Biochemist: Which surface of the target does the nanobody cover? The target is a HicA-family addiction module toxin from Candidatus Wolfebacteria.

Target: MKKLFVNTKSTSSSELEHIARKCDFRVVQGKKHTKIETTDGVFITTVPRHAKIKREVAKEIVKRMNEHGAGIEYI

Starting nanobody, numbered sequentially: QVQLQESGGGLVQAGGSLRLSCAASGRIDSDEAIGWFRQAPGTEREFVAAIHWDDARTYYADSVKGRFTISIDKAKNTVYLQMNSLKPEDTAVYYCAALSGAVDIDDLDYWGQGTQVTVSS

Predicted starting complex, target first:
Amino acid sequence: MKKLFVNTKSTSSSELEHIARKCDFRVVQGKKHTKIETTDGVFITTVPRHAKIKREVAKEIVKRMNEHGAGIEYI
Amino acid sequence: QVQLQESGGGLVQAGGSLRLSCAASGRIDSDEAIGWFRQAPGTEREFVAAIHWDDARTYYADSVKGRFTISIDKAKNTVYLQMNSLKPEDTAVYYCAALSGAVDIDDLDYWGQGTQVTVSS
Repeated sequence: MKKLFVNTKSTSSSELEHIARKCDFRVVQGKKHTKIETTDGVFITTVPRHAKIKREVAKEIVKRMNEHGAGIEYI
Repeated sequence: QVQLQESGGGLVQAGGSLRLSCAASGRIDSDEAIGWFRQAPGTEREFVAAIHWDDARTYYADSVKGRFTISIDKAKNTVYLQMNSLKPEDTAVYYCAALSGAVDIDDLDYWGQGTQVTVSS
């Protein structure tokens, strides 16, 4: 059952980071970008720091998290 | 804040049709989406369908694809869910909600009372 939703037209970096933590991923601050990793430290993706992430970027971030079992519905 | 009111539920025989309405009081932003969800007794709430307000792009759960159609009437500030070929498994309380940002639907502060759909065999 999918409980996590991302409206790719209207999402922020902080919202995606919050959802990543809900998926038990690690959110790691880098110098230029935030990184999302599995608990074992396997790289999943980066998240740019924006109040509104471009739609195609948000879709790609969600797709990468889903490849690691996140189960996020994006629209 | 926009408030949403569900209506149109009822009792229908399997194979029948119903149209649900989600009427909004207030403005819906162009980049928002409206989603339909449902919950049967003893189960968790599940996604049914969603539509983006600005371009009417639609999204459906696999279990309803081909049978349900979501649409917008902007003049009435209302989203519809046309449910055809109804099955007993579609029996649930149906809710609509605005979908903005990235959310866990279990954390949403407000769900309406919903509208009951009962499909008899």

Structural biologist: It covers the first strand, the following loop, a helix face and the C-terminus, with CDR3 pairing along that strand. Every structure and outcome here is computed, and none is measured. Below, mutated residues belong to the nanobody and their partners to the target.

Biochemist: What about Tyr59 to Phe, in CDR2?

Structural biologist: Tyr59 hydrogen-bonds to Arg55 and rests against Ile75. The design is expected to be a stronger binder and becomes the incumbent. Phe keeps Ile75 and gives up the hydrogen bond, suggesting that the ring matters more than the hydroxyl.

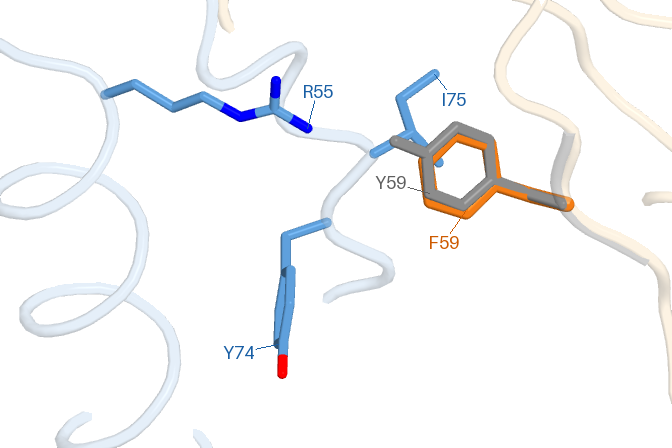
Tyr59 to Phe near Arg55 and Ile75, with the old side chain gray, the new orange and the target blue. Throughout, dashed lines are the polar contacts of just the one model drawn; the discussion ignores those that don't recur across predictions.

Biochemist: And Phe59 to Val, Leu99 to Ile and Val103 to Thr?

Structural biologist: Phe59 and Leu99 touch Ile75, while the backbones of Leu99 and Val103 bond to Asn7 and Phe5, respectively. This design is far less likely to bind, by the model. Those contacts all survive, so they don't explain the drop.

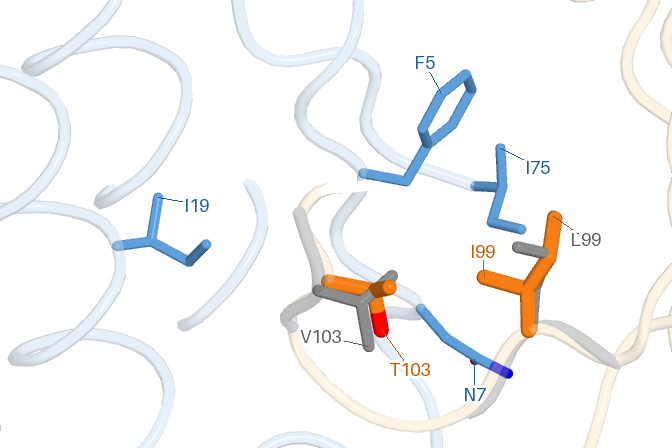
Val103 to Thr and Leu99 to Ile, near Phe5, Asn7 and Ile75.

Biochemist: Asp31 to Glu, Gly101 to Ser, Asp104 to Tyr and Ile105 to Val?

Structural biologist: Asp31 and Asp104 form salt bridges with Lys52 and Lys22, Gly101 bonds to the backbone of Asn7 and Ser10, and Ile105 touches Lys3 and Phe5. A much weaker binder is expected. Ser101 loses Ser10, Tyr104 the salt bridge and Val105 Phe5, and any of these could contribute.

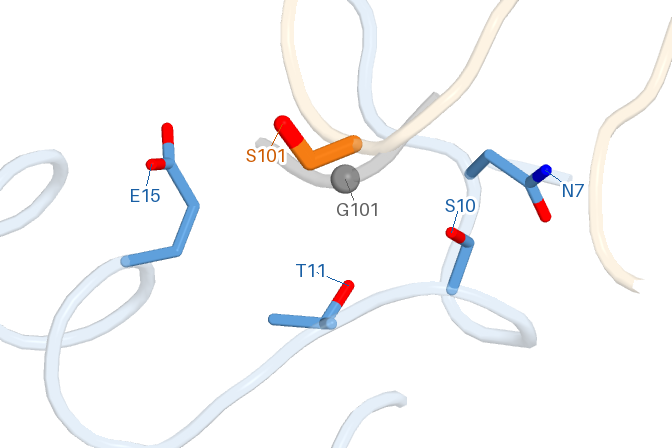
Gly101 to Ser beside Asn7, Ser10 and Glu15.

Biochemist: Asp31 to Glu with Gly101 to Asp and Val103 to Pro?

Structural biologist: Asp31 lies against Lys9 and Ser10, and the other two make backbone bonds. By the model, binding is far less likely, and no reliable complex emerges. Proline lacks an amide hydrogen, so it may break the pairing with Phe5.

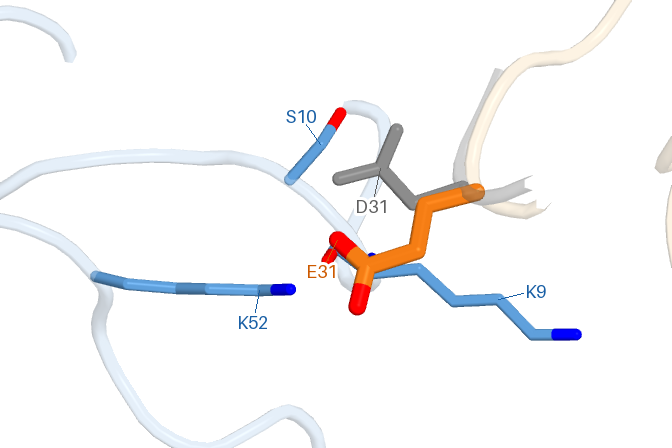
Asp31 to Glu, laid onto the earlier pose, near Lys9, Ser10 and Lys52.

Biochemist: Asp107 to Glu alone?

Structural biologist: Asp107 forms a salt bridge with Lys22 on the helix. The design is expected to bind about equally well, so the incumbent stays. The longer Glu keeps the bridge and hydrogen-bonds to His18, without evident benefit.

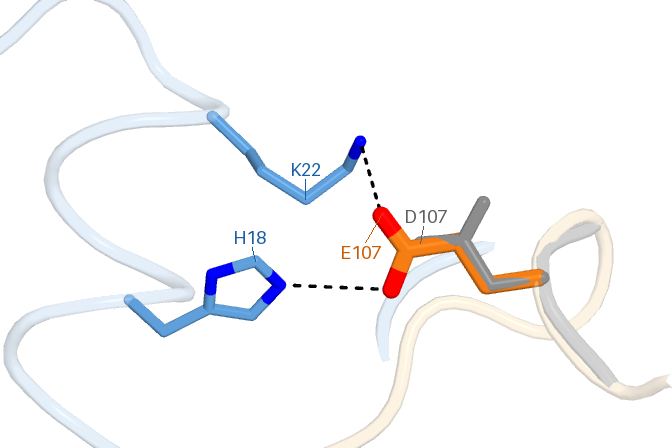
Asp107 to Glu beside His18 and Lys22.

Biochemist: Arg57 to Ser, Val103 to Lys, Asp104 to Gly and Asp107 to Glu?

Structural biologist: Arg57 sits near the like-charged Arg55, Val103 pairs with Phe5, and both aspartates bridge to Lys22. This one is more likely to bind, by the model, and all four mutations carry forward. Lys103 keeps the pairing, Gly104 only grazes the target, and Glu107 holds His18 and Lys22. Ser57 may relieve repulsion and Gly104 crowding, though neither is isolated.

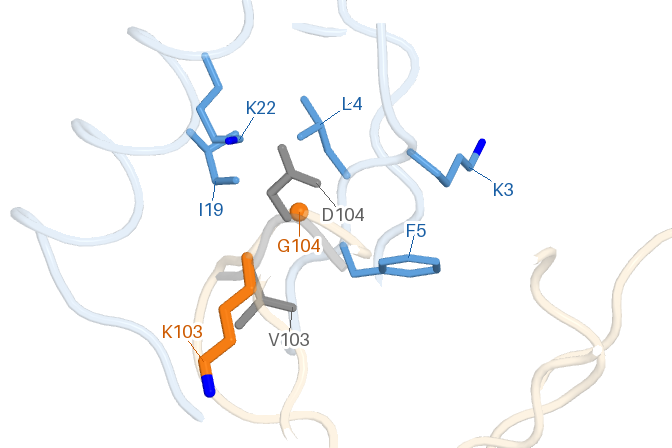
Asp104 to Gly and Val103 to Lys, near Leu4, Phe5 and Lys22.

Biochemist: Ser100 to Asp, Gly104 to Ile and Glu107 to Asp?

Structural biologist: Ser100 skims Asn7 and Ser10, Gly104 skims Leu4, and Glu107 holds His18 and Lys22. The result is expected to be a far weaker binder. Ile104 presses against Lys2, Leu4 and Lys22, while Asp107 switches to Lys2. Bulk at 104 may displace the acid from the helix.

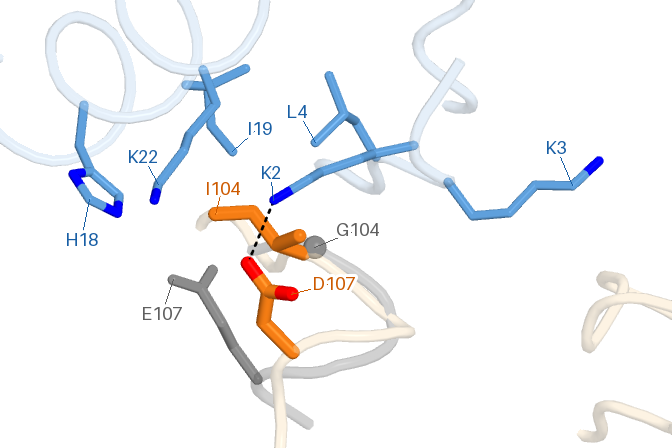
Gly104 to Ile and Glu107 to Asp, near Lys2, His18 and Lys22.

Biochemist: Glu32 to Leu, Ser100 to Glu and Asp106 to Asn?

Structural biologist: Glu32 and Ser100 brush Asn7, and Asp106 touches Lys2. A stronger binder is expected, and it becomes the incumbent. The new side chains make little contact, so the gain may be indirect: the nanobody's Asp31 now hydrogen-bonds to Ser10, its Ala50 meets Ile75, and its Leu99 reaches Phe5.

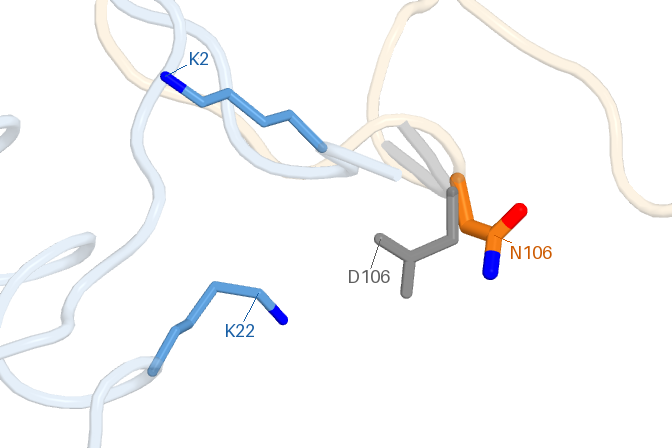
Asp106 to Asn near Lys2 and Lys22.

Biochemist: Asp54 to Tyr, Leu99 to Gln, Gly101 to Arg and Ala102 to Lys?

Structural biologist: Asp54 bridges to Lys9, Leu99 touches Phe5 and Ile75, Gly101 follows the loop, and Ala102 nestles against Val6, Glu15 and Ile19. By the model, the design is much less likely to bind. Its placement is uncertain, but large polar groups probably fit these snug sites poorly.

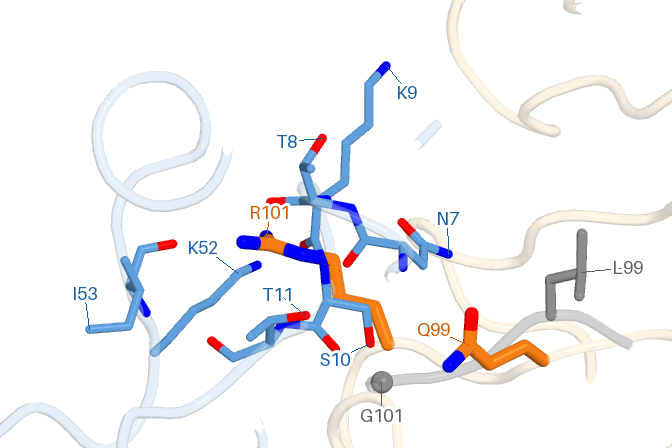
Gly101 to Arg and Leu99 to Gln, laid onto the earlier pose, near Asn7 and Ser10.

Biochemist: Leu99 to Gln, Gly104 to Lys, Ile105 to Val and Glu107 to Leu?

Structural biologist: Leu99 and Ile105 share Phe5, while Gly104 and Glu107 lie by Lys22. It is expected to be a much weaker binder, with no dependable pose. Removing an acid and adding a base near Lys22 could hurt, as could thinner hydrophobic cover on Phe5.

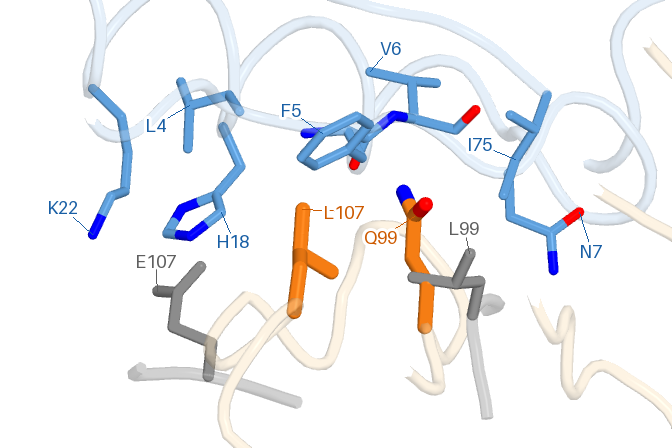
Leu99 to Gln and Glu107 to Leu, near Phe5, His18 and Lys22.

Biochemist: Asp31 to Leu, Phe59 to Ile, Leu99 to Ile and Gly104 to Glu?

Structural biologist: Asp31 bonds to Ser10, Phe59 and Leu99 contact Ile75, and Gly104 lightly meets Leu4. Binding becomes far less likely, by the model. No trustworthy arrangement appears, though Leu could not supply Asp31's side-chain hydrogen bond.

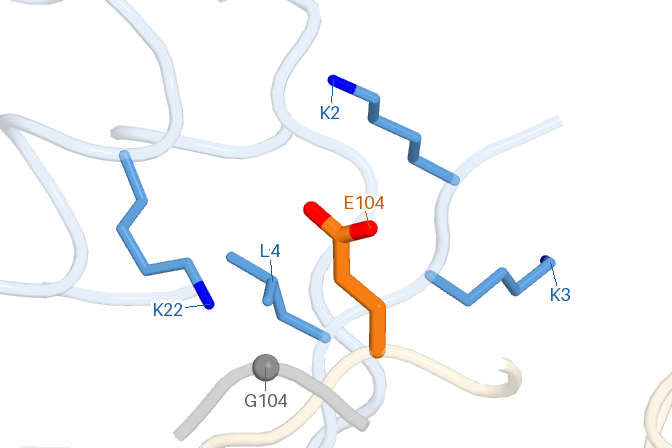
Gly104 to Glu near Lys3, Leu4 and Lys22.

Biochemist: Leu32 to Met, Phe59 to Trp, Ala102 to Asn and Ile105 to Pro?

Structural biologist: Leu32 grazes Asn7, Phe59 touches Ile75, Ala102 faces Ile19, and Ile105 pairs with the Lys3 backbone. Expect a far weaker binder. The pose is unresolved, but proline could again interrupt strand pairing.

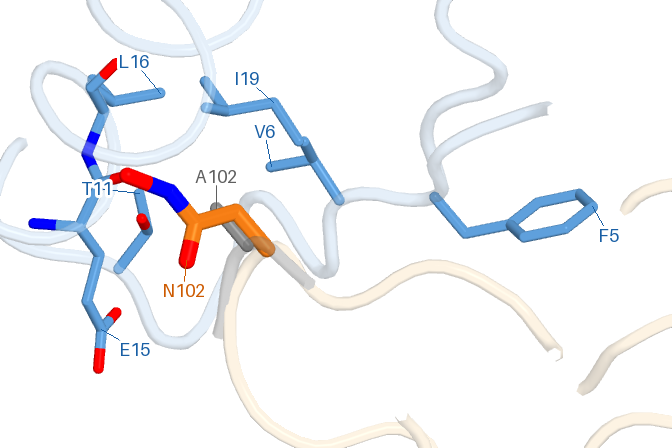
Ala102 to Asn near Val6, Glu15 and Ile19.

Biochemist: Asp31 to Phe, Leu32 to Val and Gly101 to Asn?

Structural biologist: All three lie by Asn7, and Asp31 and Gly101 also bond to Ser10. The model makes this design much less likely to bind and cannot place it reliably. Every replacement of Gly101 so far has fared badly, hinting at tight space, though always alongside other mutations.

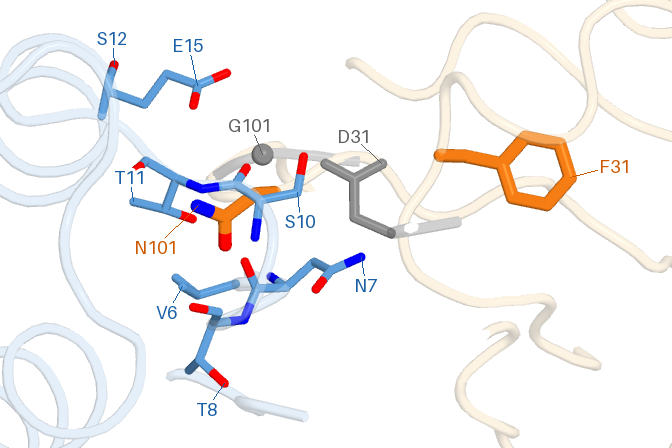
Gly101 to Asn and Asp31 to Phe, laid onto the earlier pose, near Asn7 and Ser10.

Biochemist: Gly104 to Arg by itself?

Structural biologist: Gly104 only skims Lys3, Leu4, Ile19 and Lys22. This mutation alone is expected to give a much weaker binder. Arg lies against Leu4 and the like-charged Lys22, and the nanobody's Glu107 loses His18. Both repulsion and crowding are plausible.

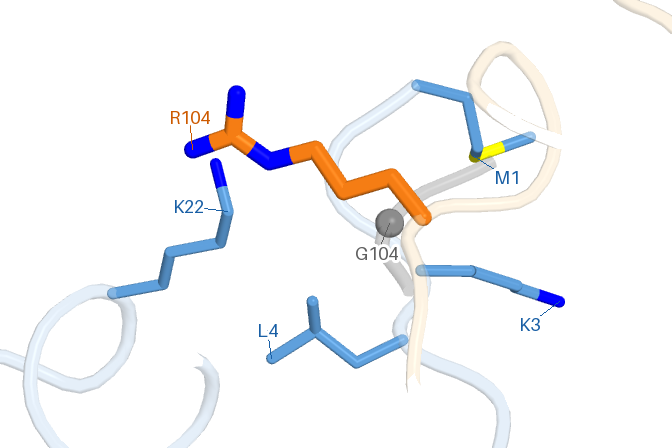
Gly104 to Arg beside Leu4 and Lys22.

Biochemist: Ser57 to Asn, Lys103 to Val and Gly104 to Asp?

Structural biologist: Ser57 brushes Arg55, Lys103 pairs with Phe5, and Gly104 sits near Lys22. The design is far less likely to bind, by the model. Asp104 restores its salt bridge, but the nanobody's Ala50, Leu99 and Ala102 lose Ile75, Phe5 and Val6, respectively. Room at 104 may matter more than charge, although the other mutations could contribute.

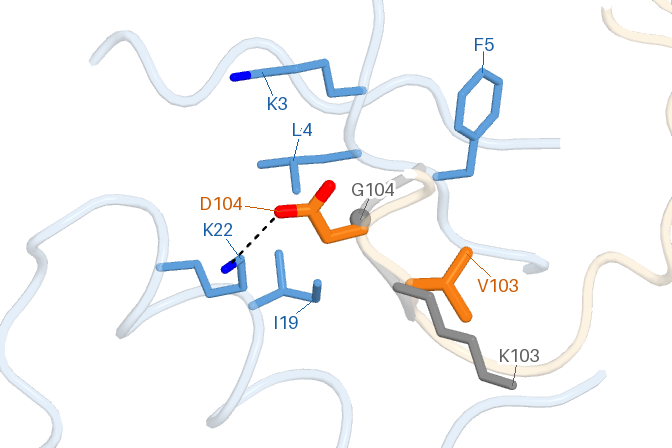
Gly104 to Asp and Lys103 to Val, near Leu4, Phe5 and Lys22.

Biochemist: Asp31 to Ser, Asp54 to Glu, Phe59 to Trp and Ala102 to Met?

Structural biologist: The aspartates meet Lys9, Phe59 touches Ile75, and Ala102 fits between strand and helix. A considerably weaker binder is expected, without a credible pose. Met may overfill that gap, but its effect isn't isolated.

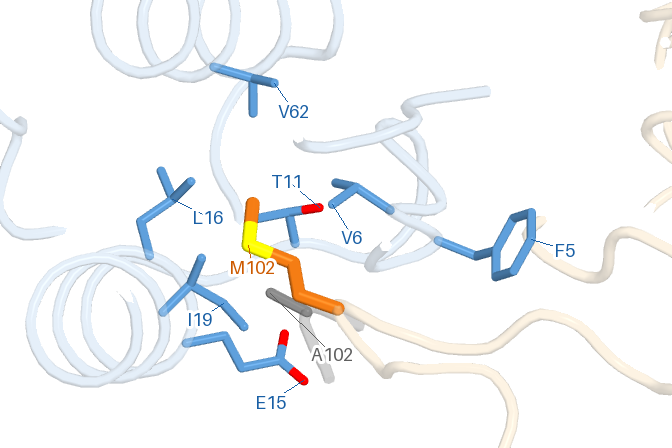
Ala102 to Met near Val6, Glu15 and Ile19.

Biochemist: Ala33 to Ile, in CDR1?

Structural biologist: Ala33 makes slight contact with Asn7 and Ile75. By the model, the mutant is much less likely to bind. Ile sits against both, but the nanobody's Leu99 loses Ile75, so the extra bulk probably disturbs an existing fit.

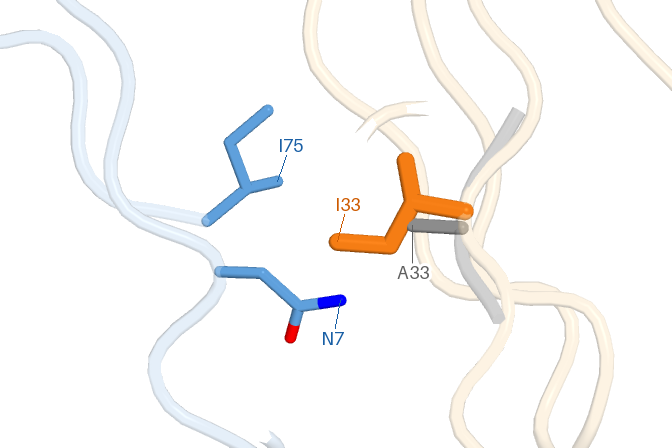
Ala33 to Ile beside Asn7 and Ile75.

Biochemist: Which design is best overall?

Structural biologist: The incumbent, carrying Leu32, Ser57, Phe59, Glu100, Lys103, Gly104, Asn106 and Glu107. It has a confidently predicted interface and is expected to be a far stronger binder than the start.

Final nanobody: QVQLQESGGGLVQAGGSLRLSCAASGRIDSDLAIGWFRQAPGTEREFVAAIHWDDASTFYADSVKGRFTISIDKAKNTVYLQMNSLKPEDTAVYYCAALEGAKGINELDYWGQGTQVTVSS

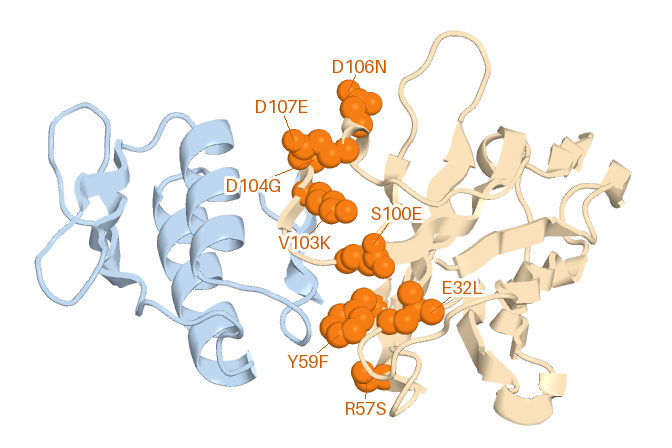
The final complex, with the target pale blue, the nanobody pale orange and changed side chains as orange spheres.

Biochemist: So what does this target want from a binder?

Structural biologist: The predictions favor a CDR3 whose backbone at 101, 103 and 105 pairs with the target's Asn7, Phe5 and Lys3. They favor hydrophobic cover for the target's Phe5, from Phe37, Phe47, Leu99 and Ile105, and for its Ile75, from Phe59 and Leu99. Acids at 31, 54 and 55 suit the target's Lys9 loop, and Glu107 suits its His18 and Lys22.

They also favor keeping the nanobody's Ala33, Gly101, Ala102 and Gly104 small, with direct evidence at 33 and 104. Avoid bulk at those positions, proline in the paired strand, and positive charge beside the target's Lys22 or, more tentatively, Arg55.